The target is peptidoglycan-associated lipoprotein from Alphaproteobacteria.

Target sequence: MLEKINGAKYWALIGAALLLSACANSNTGAVPETPTDPVVDTQEDVISQPTEDVTTEPMMEDPDTQSSLDAAADAALVYFGYDRYDLSSDARSGLQAQASWLQAHSSVKVTVEGHCDERGTREYNLALGDRRANSVKNYLVALGVDPSRIHTVSYGKERPVVTGTGESSWSMNRRGYTRVN

Starting minibinder sequence: SEEELRQTLMIFKMALERILDSRKLGMSKSEIAAIIKRYGIPDYIVKQIVNMSNEELRRTIRIVEELL

The predicted pose of the binder on its target:
Amino acid sequence: MLEKINGAKYWALIGAALLLSACANSNTGAVPETPTDPVVDTQEDVISQPTEDVTTEPMMEDPDTQSSLDAAADAALVYFGYDRYDLSSDARSGLQAQASWLQAHSSVKVTVEGHCDERGTREYNLALGDRRANSVKNYLVALGVDPSRIHTVSYGKERPVVTGTGESSWSMNRRGYTRVN
Amino acid sequence: SEEELRQTLMIFKMALERILDSRKLGMSKSEIAAIIKRYGIPDYIVKQIVNMSNEELRRTIRIVEELL
């Protein structure tokens, strides 16, 4: 029981430091800041429109859209260094191919999955995986893909592609994967 | 331990950066809070940081980087 609170003490210290920073304030300029964030609790009832049969074509879901993206963009994968979530030059080149494919297939939506190797806590790897997925999304958006077409999820270390210790396994698990929805 | 502190500071830094990135994409405060809660950050800290300005976030990130 007591061992479960070790992280709690570090969070308590961080919380105290945040409060001290707010009190210390940097009064440079002596201009009172105005909160610019109106707290708008907006719940929009978006009326779901069940689409009646507008067109009568049967859906032909062949060929596999994921296979098309995979062929265009190195299996829709990018890789990361240990504890890193920045994009390498190789990752950026792969994402240019993904962005081009997404622009040519304008109706497709994707989910970017963030993954980690086994090292570290589950919580740490959930955060790291989320940052990896978000780095991928931000780059695709910067290349012109509509952000509404890109969702992110982090699996942390919960879905390894290979199991095992050592860099040969870990390097394959440190990845971002773009899955067609 | 020293590793536990490092991982906590890294999680905190990643949350601050996530807020900045998500604001650029127009995500709502409640959506952002839900994402960073999954990092295991206590609610009282989540509430504090999702209300910080971008300048405060960037300053805090720099401070955390100096501690790492």

All structures and binding changes described here were predicted by computation, and none was confirmed by measurement.

## Variant 1: E17M/R18Y

Compared with the starting design, the binder carrying E17M/R18Y showed a loss of predicted affinity. On the binder's first helix, E17 had hydrogen-bonded to target Y85 and paired with target R131, while R18 had paired with target D130 and hydrogen-bonded to target N134. The new side chains only packed against these residues. The missing polar bonds may explain the loss, though neither replacement was isolated.

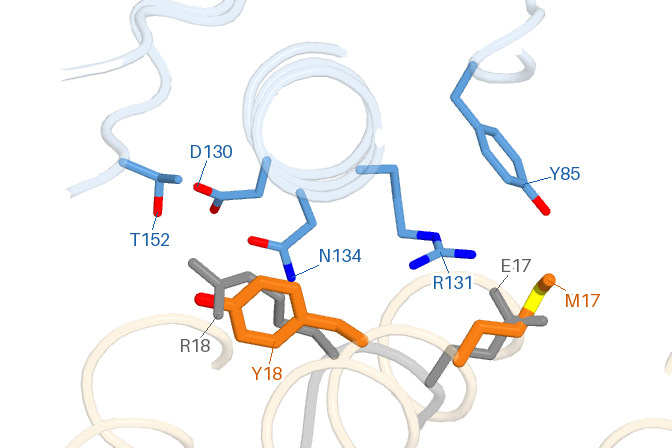
E17M/R18Y beside target Y85, D130, R131 and N134, with old side chains in gray, new ones in orange and target residues in blue. Dashes in these pictures mark polar contacts in a single prediction; the description keeps to bonds found in a majority of the models.

## Variant 2: I41L

The I41L variant was predicted to perform on par with the running best, still the starting design. Both side chains at this loop position rested against target W11, suggesting that either hydrophobic shape suited the ring. The replacement was not kept.

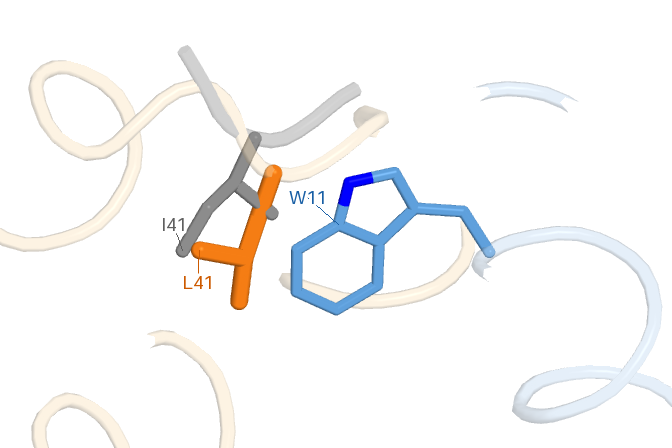
I41L next to target W11.

## Variant 3: F12W

After F12W, the modelled interface was about as stable as before. From the first helix, phenylalanine had touched target W11, I14 and L18, and tryptophan added target G15. However, the pose shifted and binder Y44 lost its hydrogen bond to the backbone of target W11. Gains and losses may have cancelled, and F12 stayed.

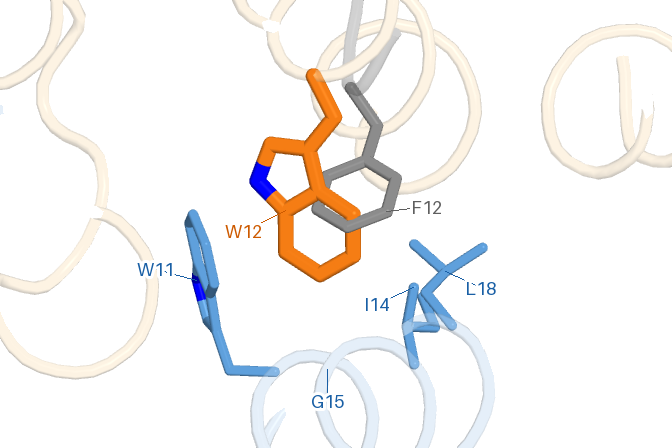
F12W among target W11, I14, G15 and L18.

## Variant 4: L5I/I45P

The L5I/I45P variant was expected to bind about as strongly as the running best and was not kept. Binder position 5 still lay against target Y10. In the third helix, I45 had packed against target W11, I14 and G15, whereas proline only grazed target W11 and L18. New contacts elsewhere, including binder I49 and M52 against target L18, may have compensated.

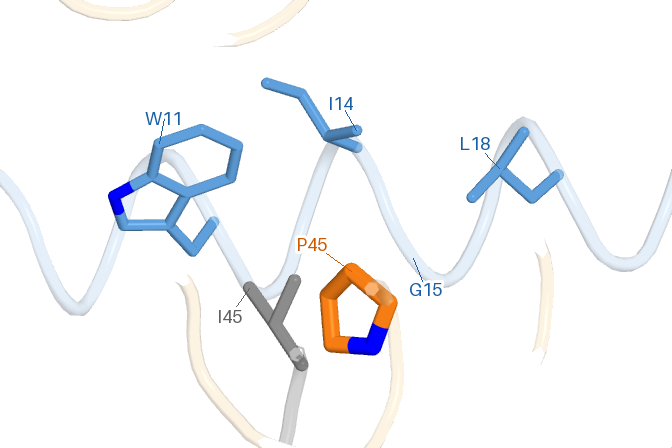
I45P with target W11, I14, G15 and L18.

## Variant 5: S1T/M14E

With S1T/M14E in place, the binder was predicted to bind far worse, and it could not be placed reliably on the target. Binder S1 had made a backbone hydrogen bond to target Y10, and M14, in the first helix, had nestled among target Y85, Y124, A127, L128 and R131. Burying a charge in that largely nonpolar pocket was the likelier problem, although S1T was not tested alone.

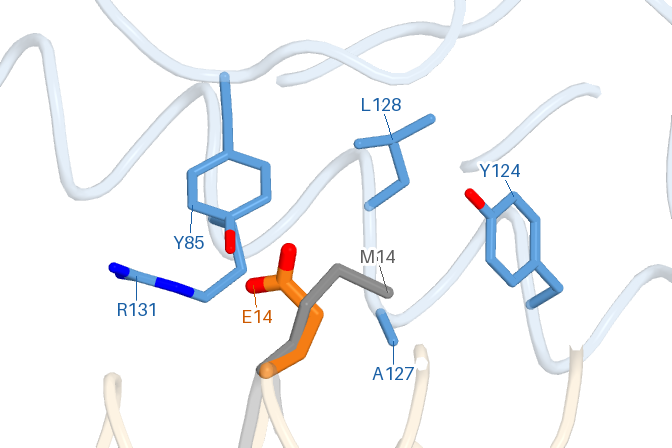
M14E laid onto the earlier design's pose, with target Y85, Y124, A127, L128 and R131.

## Variant 6: Q7E

Relative to the running best, the binder carrying Q7E gained predicted affinity. In the first helix, glutamine had hydrogen-bonded to target T121 and leaned on target Y124. Glutamate preserved both contacts, packed against T121 and bonded to its backbone as well. A carboxylate is a good hydrogen-bond acceptor, and its snug fit against this target loop may have helped. Q7E was carried forward.

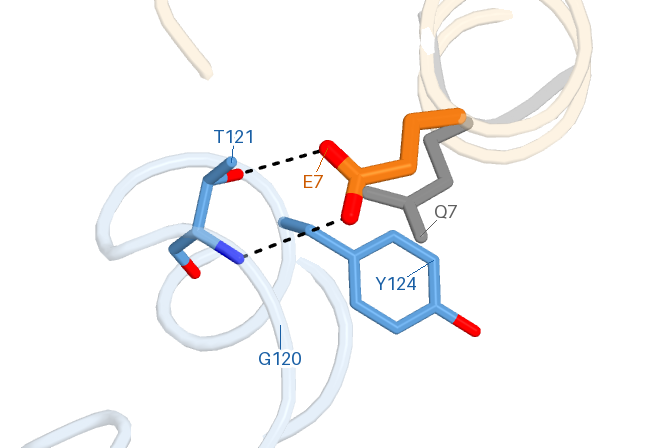
Q7E beside target G120, T121 and Y124.

## Variant 7: E7S/K29L

The E7S/K29L variant performed worse than the new running best in the predictions. Serine lost the hydrogen bonds to target T121 and scarcely reached it or target Y124. Binder position 29, in the second helix, only brushed the target before and after, so the shortened side chain at position 7 seemed the likelier cause.

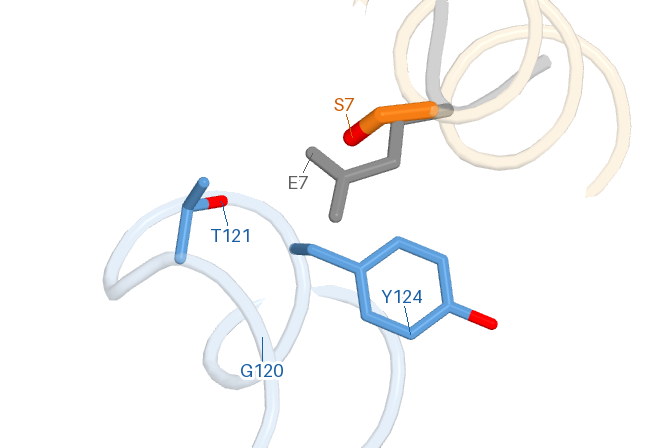
E7S with target G120, T121 and Y124.

## Variant 8: M27K/I41V

The computed interface was less stable after M27K/I41V, both in binder loops. Lysine turned a packing contact with target D45 into a salt bridge, and valine still touched target W11. Elsewhere, binder I11 lost contact with target E123 and binder R18 lost its hydrogen bond to target N134. The contacts did not clearly implicate either replacement.

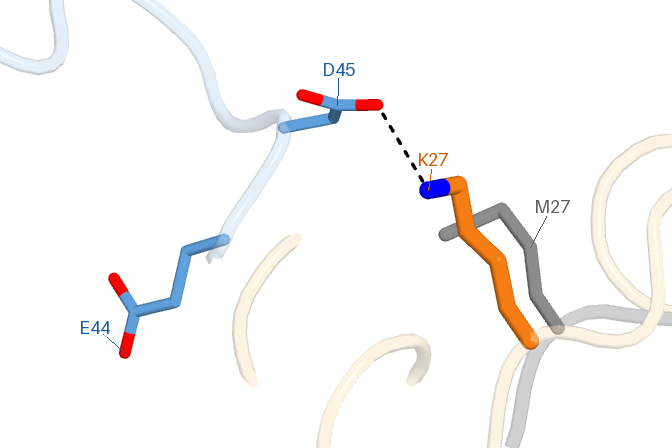
M27K near target E44 and D45.

## Variant 9: E7Q/M27K

The E7Q/M27K variant was predicted to bind far less strongly. Glutamine kept the hydrogen bonds to target T121 but no longer packed against it. The pose shifted, and binder K27 sat near target K137, which lost its contact with binder L25. Repulsion between the lysines may have added to the cost of undoing Q7E.

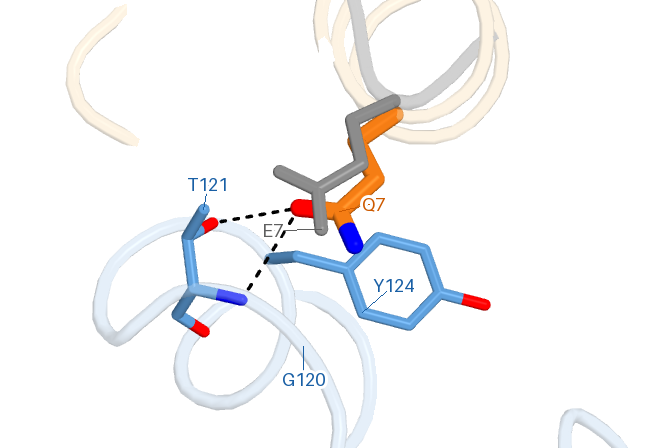
E7Q beside target G120, T121 and Y124.

## Variant 10: L5R/I11M

With L5R/I11M in the first helix, predicted binding was worse. Arginine packed against target Y10 as leucine had. Methionine retained target W11 and Y124 but lost E123, and binder R18 stopped packing against target D130. Branched isoleucine may have fitted better than flexible methionine, but the new charge at position 5 could also have mattered.

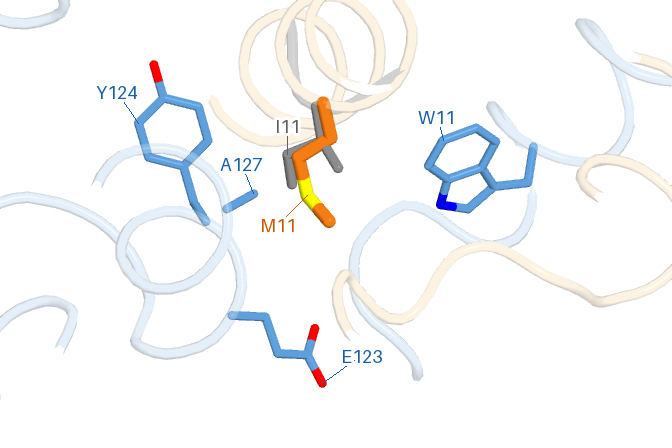
I11M among target W11, E123, Y124 and A127.

## Variant 11: Y39W/E66A

The binder carrying Y39W/E66A showed a gain in computed affinity over the running best. In the second helix, tyrosine had packed against target A127 and D130 and hydrogen-bonded to the latter. Tryptophan gave up that bond here but extended the packing to target L126. The broader ring plausibly helped, although E66A, in the fourth helix and without steady target contact, may have contributed indirectly. Both replacements were carried forward.

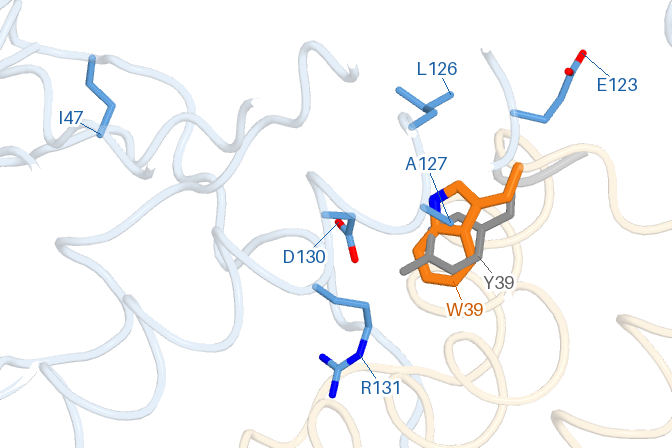
Y39W with target L126, A127, D130 and R131.

## Variant 12: F12L/E56R

In the predictions, the F12L/E56R variant performed on par with the running best and was not kept. Leucine held on to target W11 and I14 but not L18. In the fourth helix, E56R exchanged a hydrogen bond to target N25 for bonds to target S21 and the backbone of target L18, apparently an even trade overall.

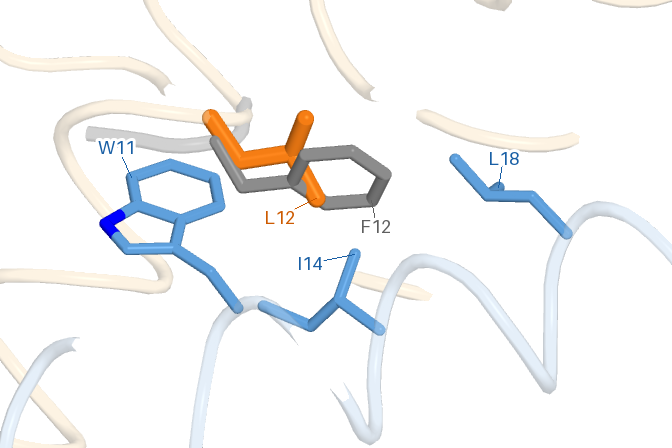
F12L beside target W11, I14 and L18.

## Variant 13: I41E

After I41E, the modelled interface was far less stable. Glutamate still lay against target W11, but it put a charge where a hydrocarbon side chain had covered the ring. The cost of stripping water from that carboxylate was a likely reason. Farther away, binder E56 also lost its hydrogen bond to target N25.

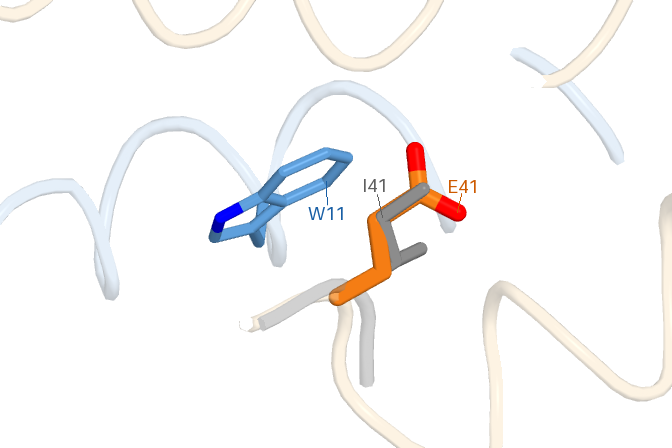
I41E next to target W11.

## Variant 14: K29Q/P42A

The K29Q/P42A variant was expected to bind about as strongly as the running best. Binder position 29 had no lasting target contact with either side chain. Loop residue P42 had rested on target W11, which alanine hardly reached, suggesting that this contact was dispensable. Neither replacement was kept.

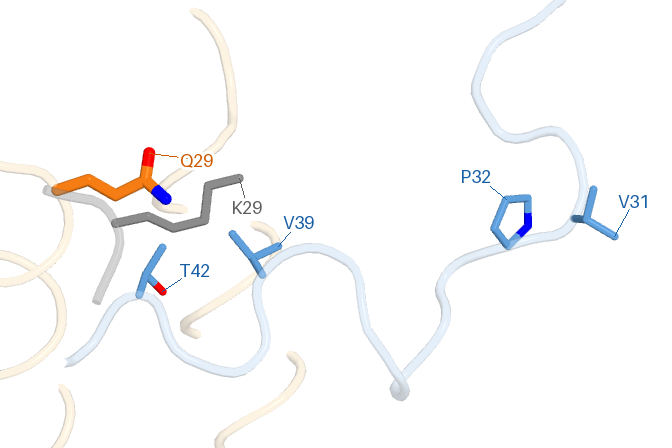
K29Q with target V31, P32, V39 and T42.

## Variant 15: E7R/D21Q

With E7R/D21Q in place, the binder was predicted to bind far worse. Arginine packed against target T121 and Y124 without glutamate's hydrogen bonds. Farther along the first helix, D21Q reduced a salt bridge with target R131 to a hydrogen bond and lost the bond to target N134. Removing either acidic group could have been costly.

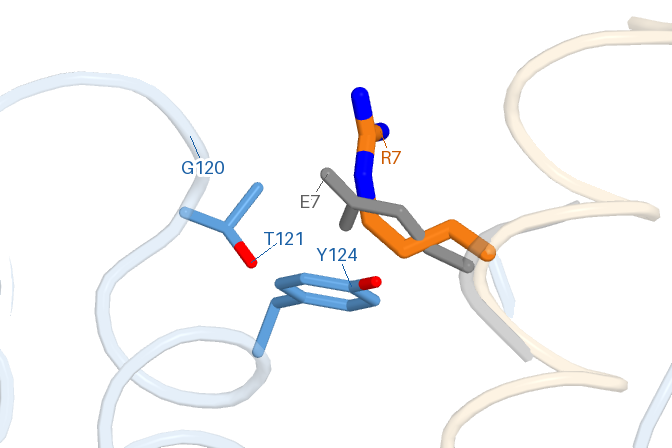
E7R beside target G120, T121 and Y124.

## Variant 16: F12L/R18Y

Compared with the running best, the binder carrying F12L/R18Y gained predicted affinity. Leucine again touched target W11 and I14. Tyrosine gave up arginine's salt bridge to target D130 and hydrogen bond to target N134, but packed against target R131 and N134 without bringing like charges together. Binder M14 gained a backbone hydrogen bond to target R131, and binder S22 bonded to target N138.

Relief of repulsion may have helped. However, R18Y had fared worse alongside E17M in an earlier background, so any benefit seemed to depend on its company. Both F12L and R18Y were carried forward.

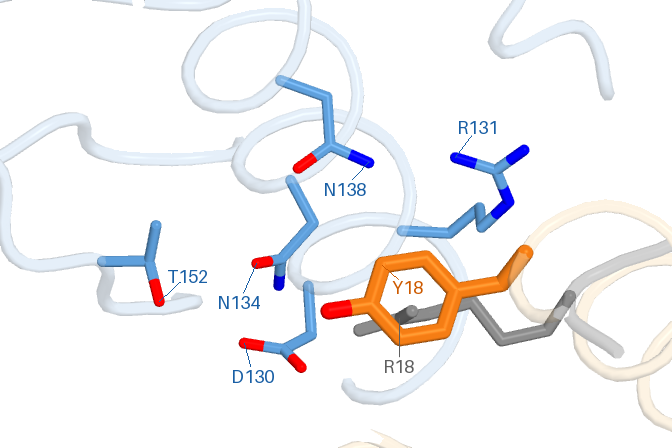
R18Y among target D130, R131, N134 and N138.

## Variant 17: Y18R/L25Q

The Y18R/L25Q variant was predicted to perform far worse than the running best. Arginine recovered its salt bridge to target D130, but the pose shifted and binder R38 lost its own. Binder L25 had packed against target N138, V141 and A142, whereas glutamine hydrogen-bonded to target N134 and N138. Leaving the nonpolar patch may have compounded the reversal at position 18.

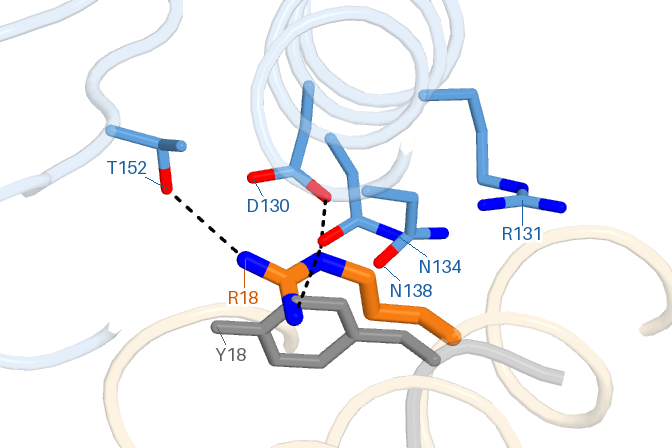
Y18R with target D130, R131, N134 and T152.

## Variant 18: L12N/S53P

The computed interface after L12N/S53P was about as stable as before, and the pair was not kept. Asparagine lost leucine's contacts with target W11 and I14, while binder loop position 53 had no steady contact either way. The pose shifted, and binder Y44 lost its hydrogen bonds to the target backbone. The contacts did not explain why this cost so little.

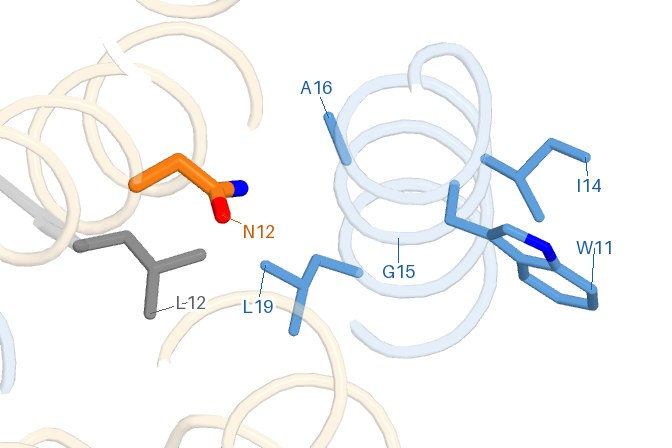
L12N near target W11, I14 and G15.

## The final design

The overall best was variant 16, carrying Q7E/F12L/R18Y/Y39W/E66A. It was predicted to bind far better than the starting design, with a confidently modelled interface.

Final sequence: SEEELRETLMILKMALEYILDSRKLGMSKSEIAAIIKRWGIPDYIVKQIVNMSNEELRRTIRIVEALL

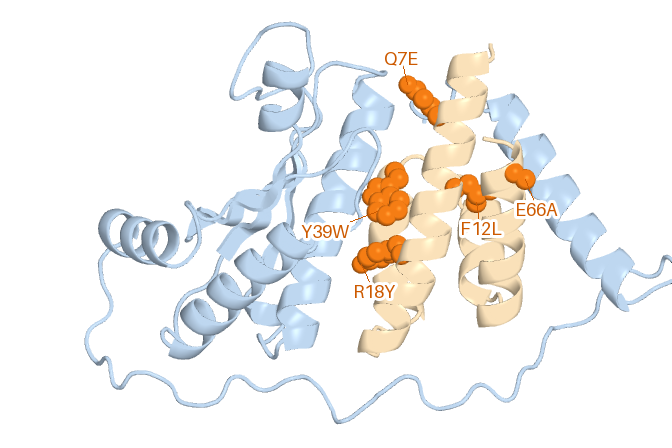
The final complex, with the target in pale blue, the binder in pale orange and side chains that differ from the start as orange spheres.

## What this target wants

The predictions favored a binder whose first helix carried most of the interface. The clearest preference was for glutamate at position 7, bonded to and packed against target T121. Paired replacements also pointed to nonpolar side chains along this helix: I11 between target W11 and Y124, M14 in the pocket by target Y85 and L128, and L25 on target V141 and A142. Beside them, the best design kept binder E17 bonded to target Y85 and binder D21 paired with target R131.

Aromatic residues at binder positions 18 and 39 were favored against the target helix around D130 and R131, though each arrived with a second replacement. Binder position 41 appeared to need a hydrophobic side chain against target W11, with isoleucine and leucine about equal. Positions 12, 42 and 45 were more forgiving.

The predictions argued most directly against glutamate at binder position 41. On evidence from pairs, they also disfavored glutamate at 14, serine or arginine at 7, glutamine at 21 or 25, and lysine at 27.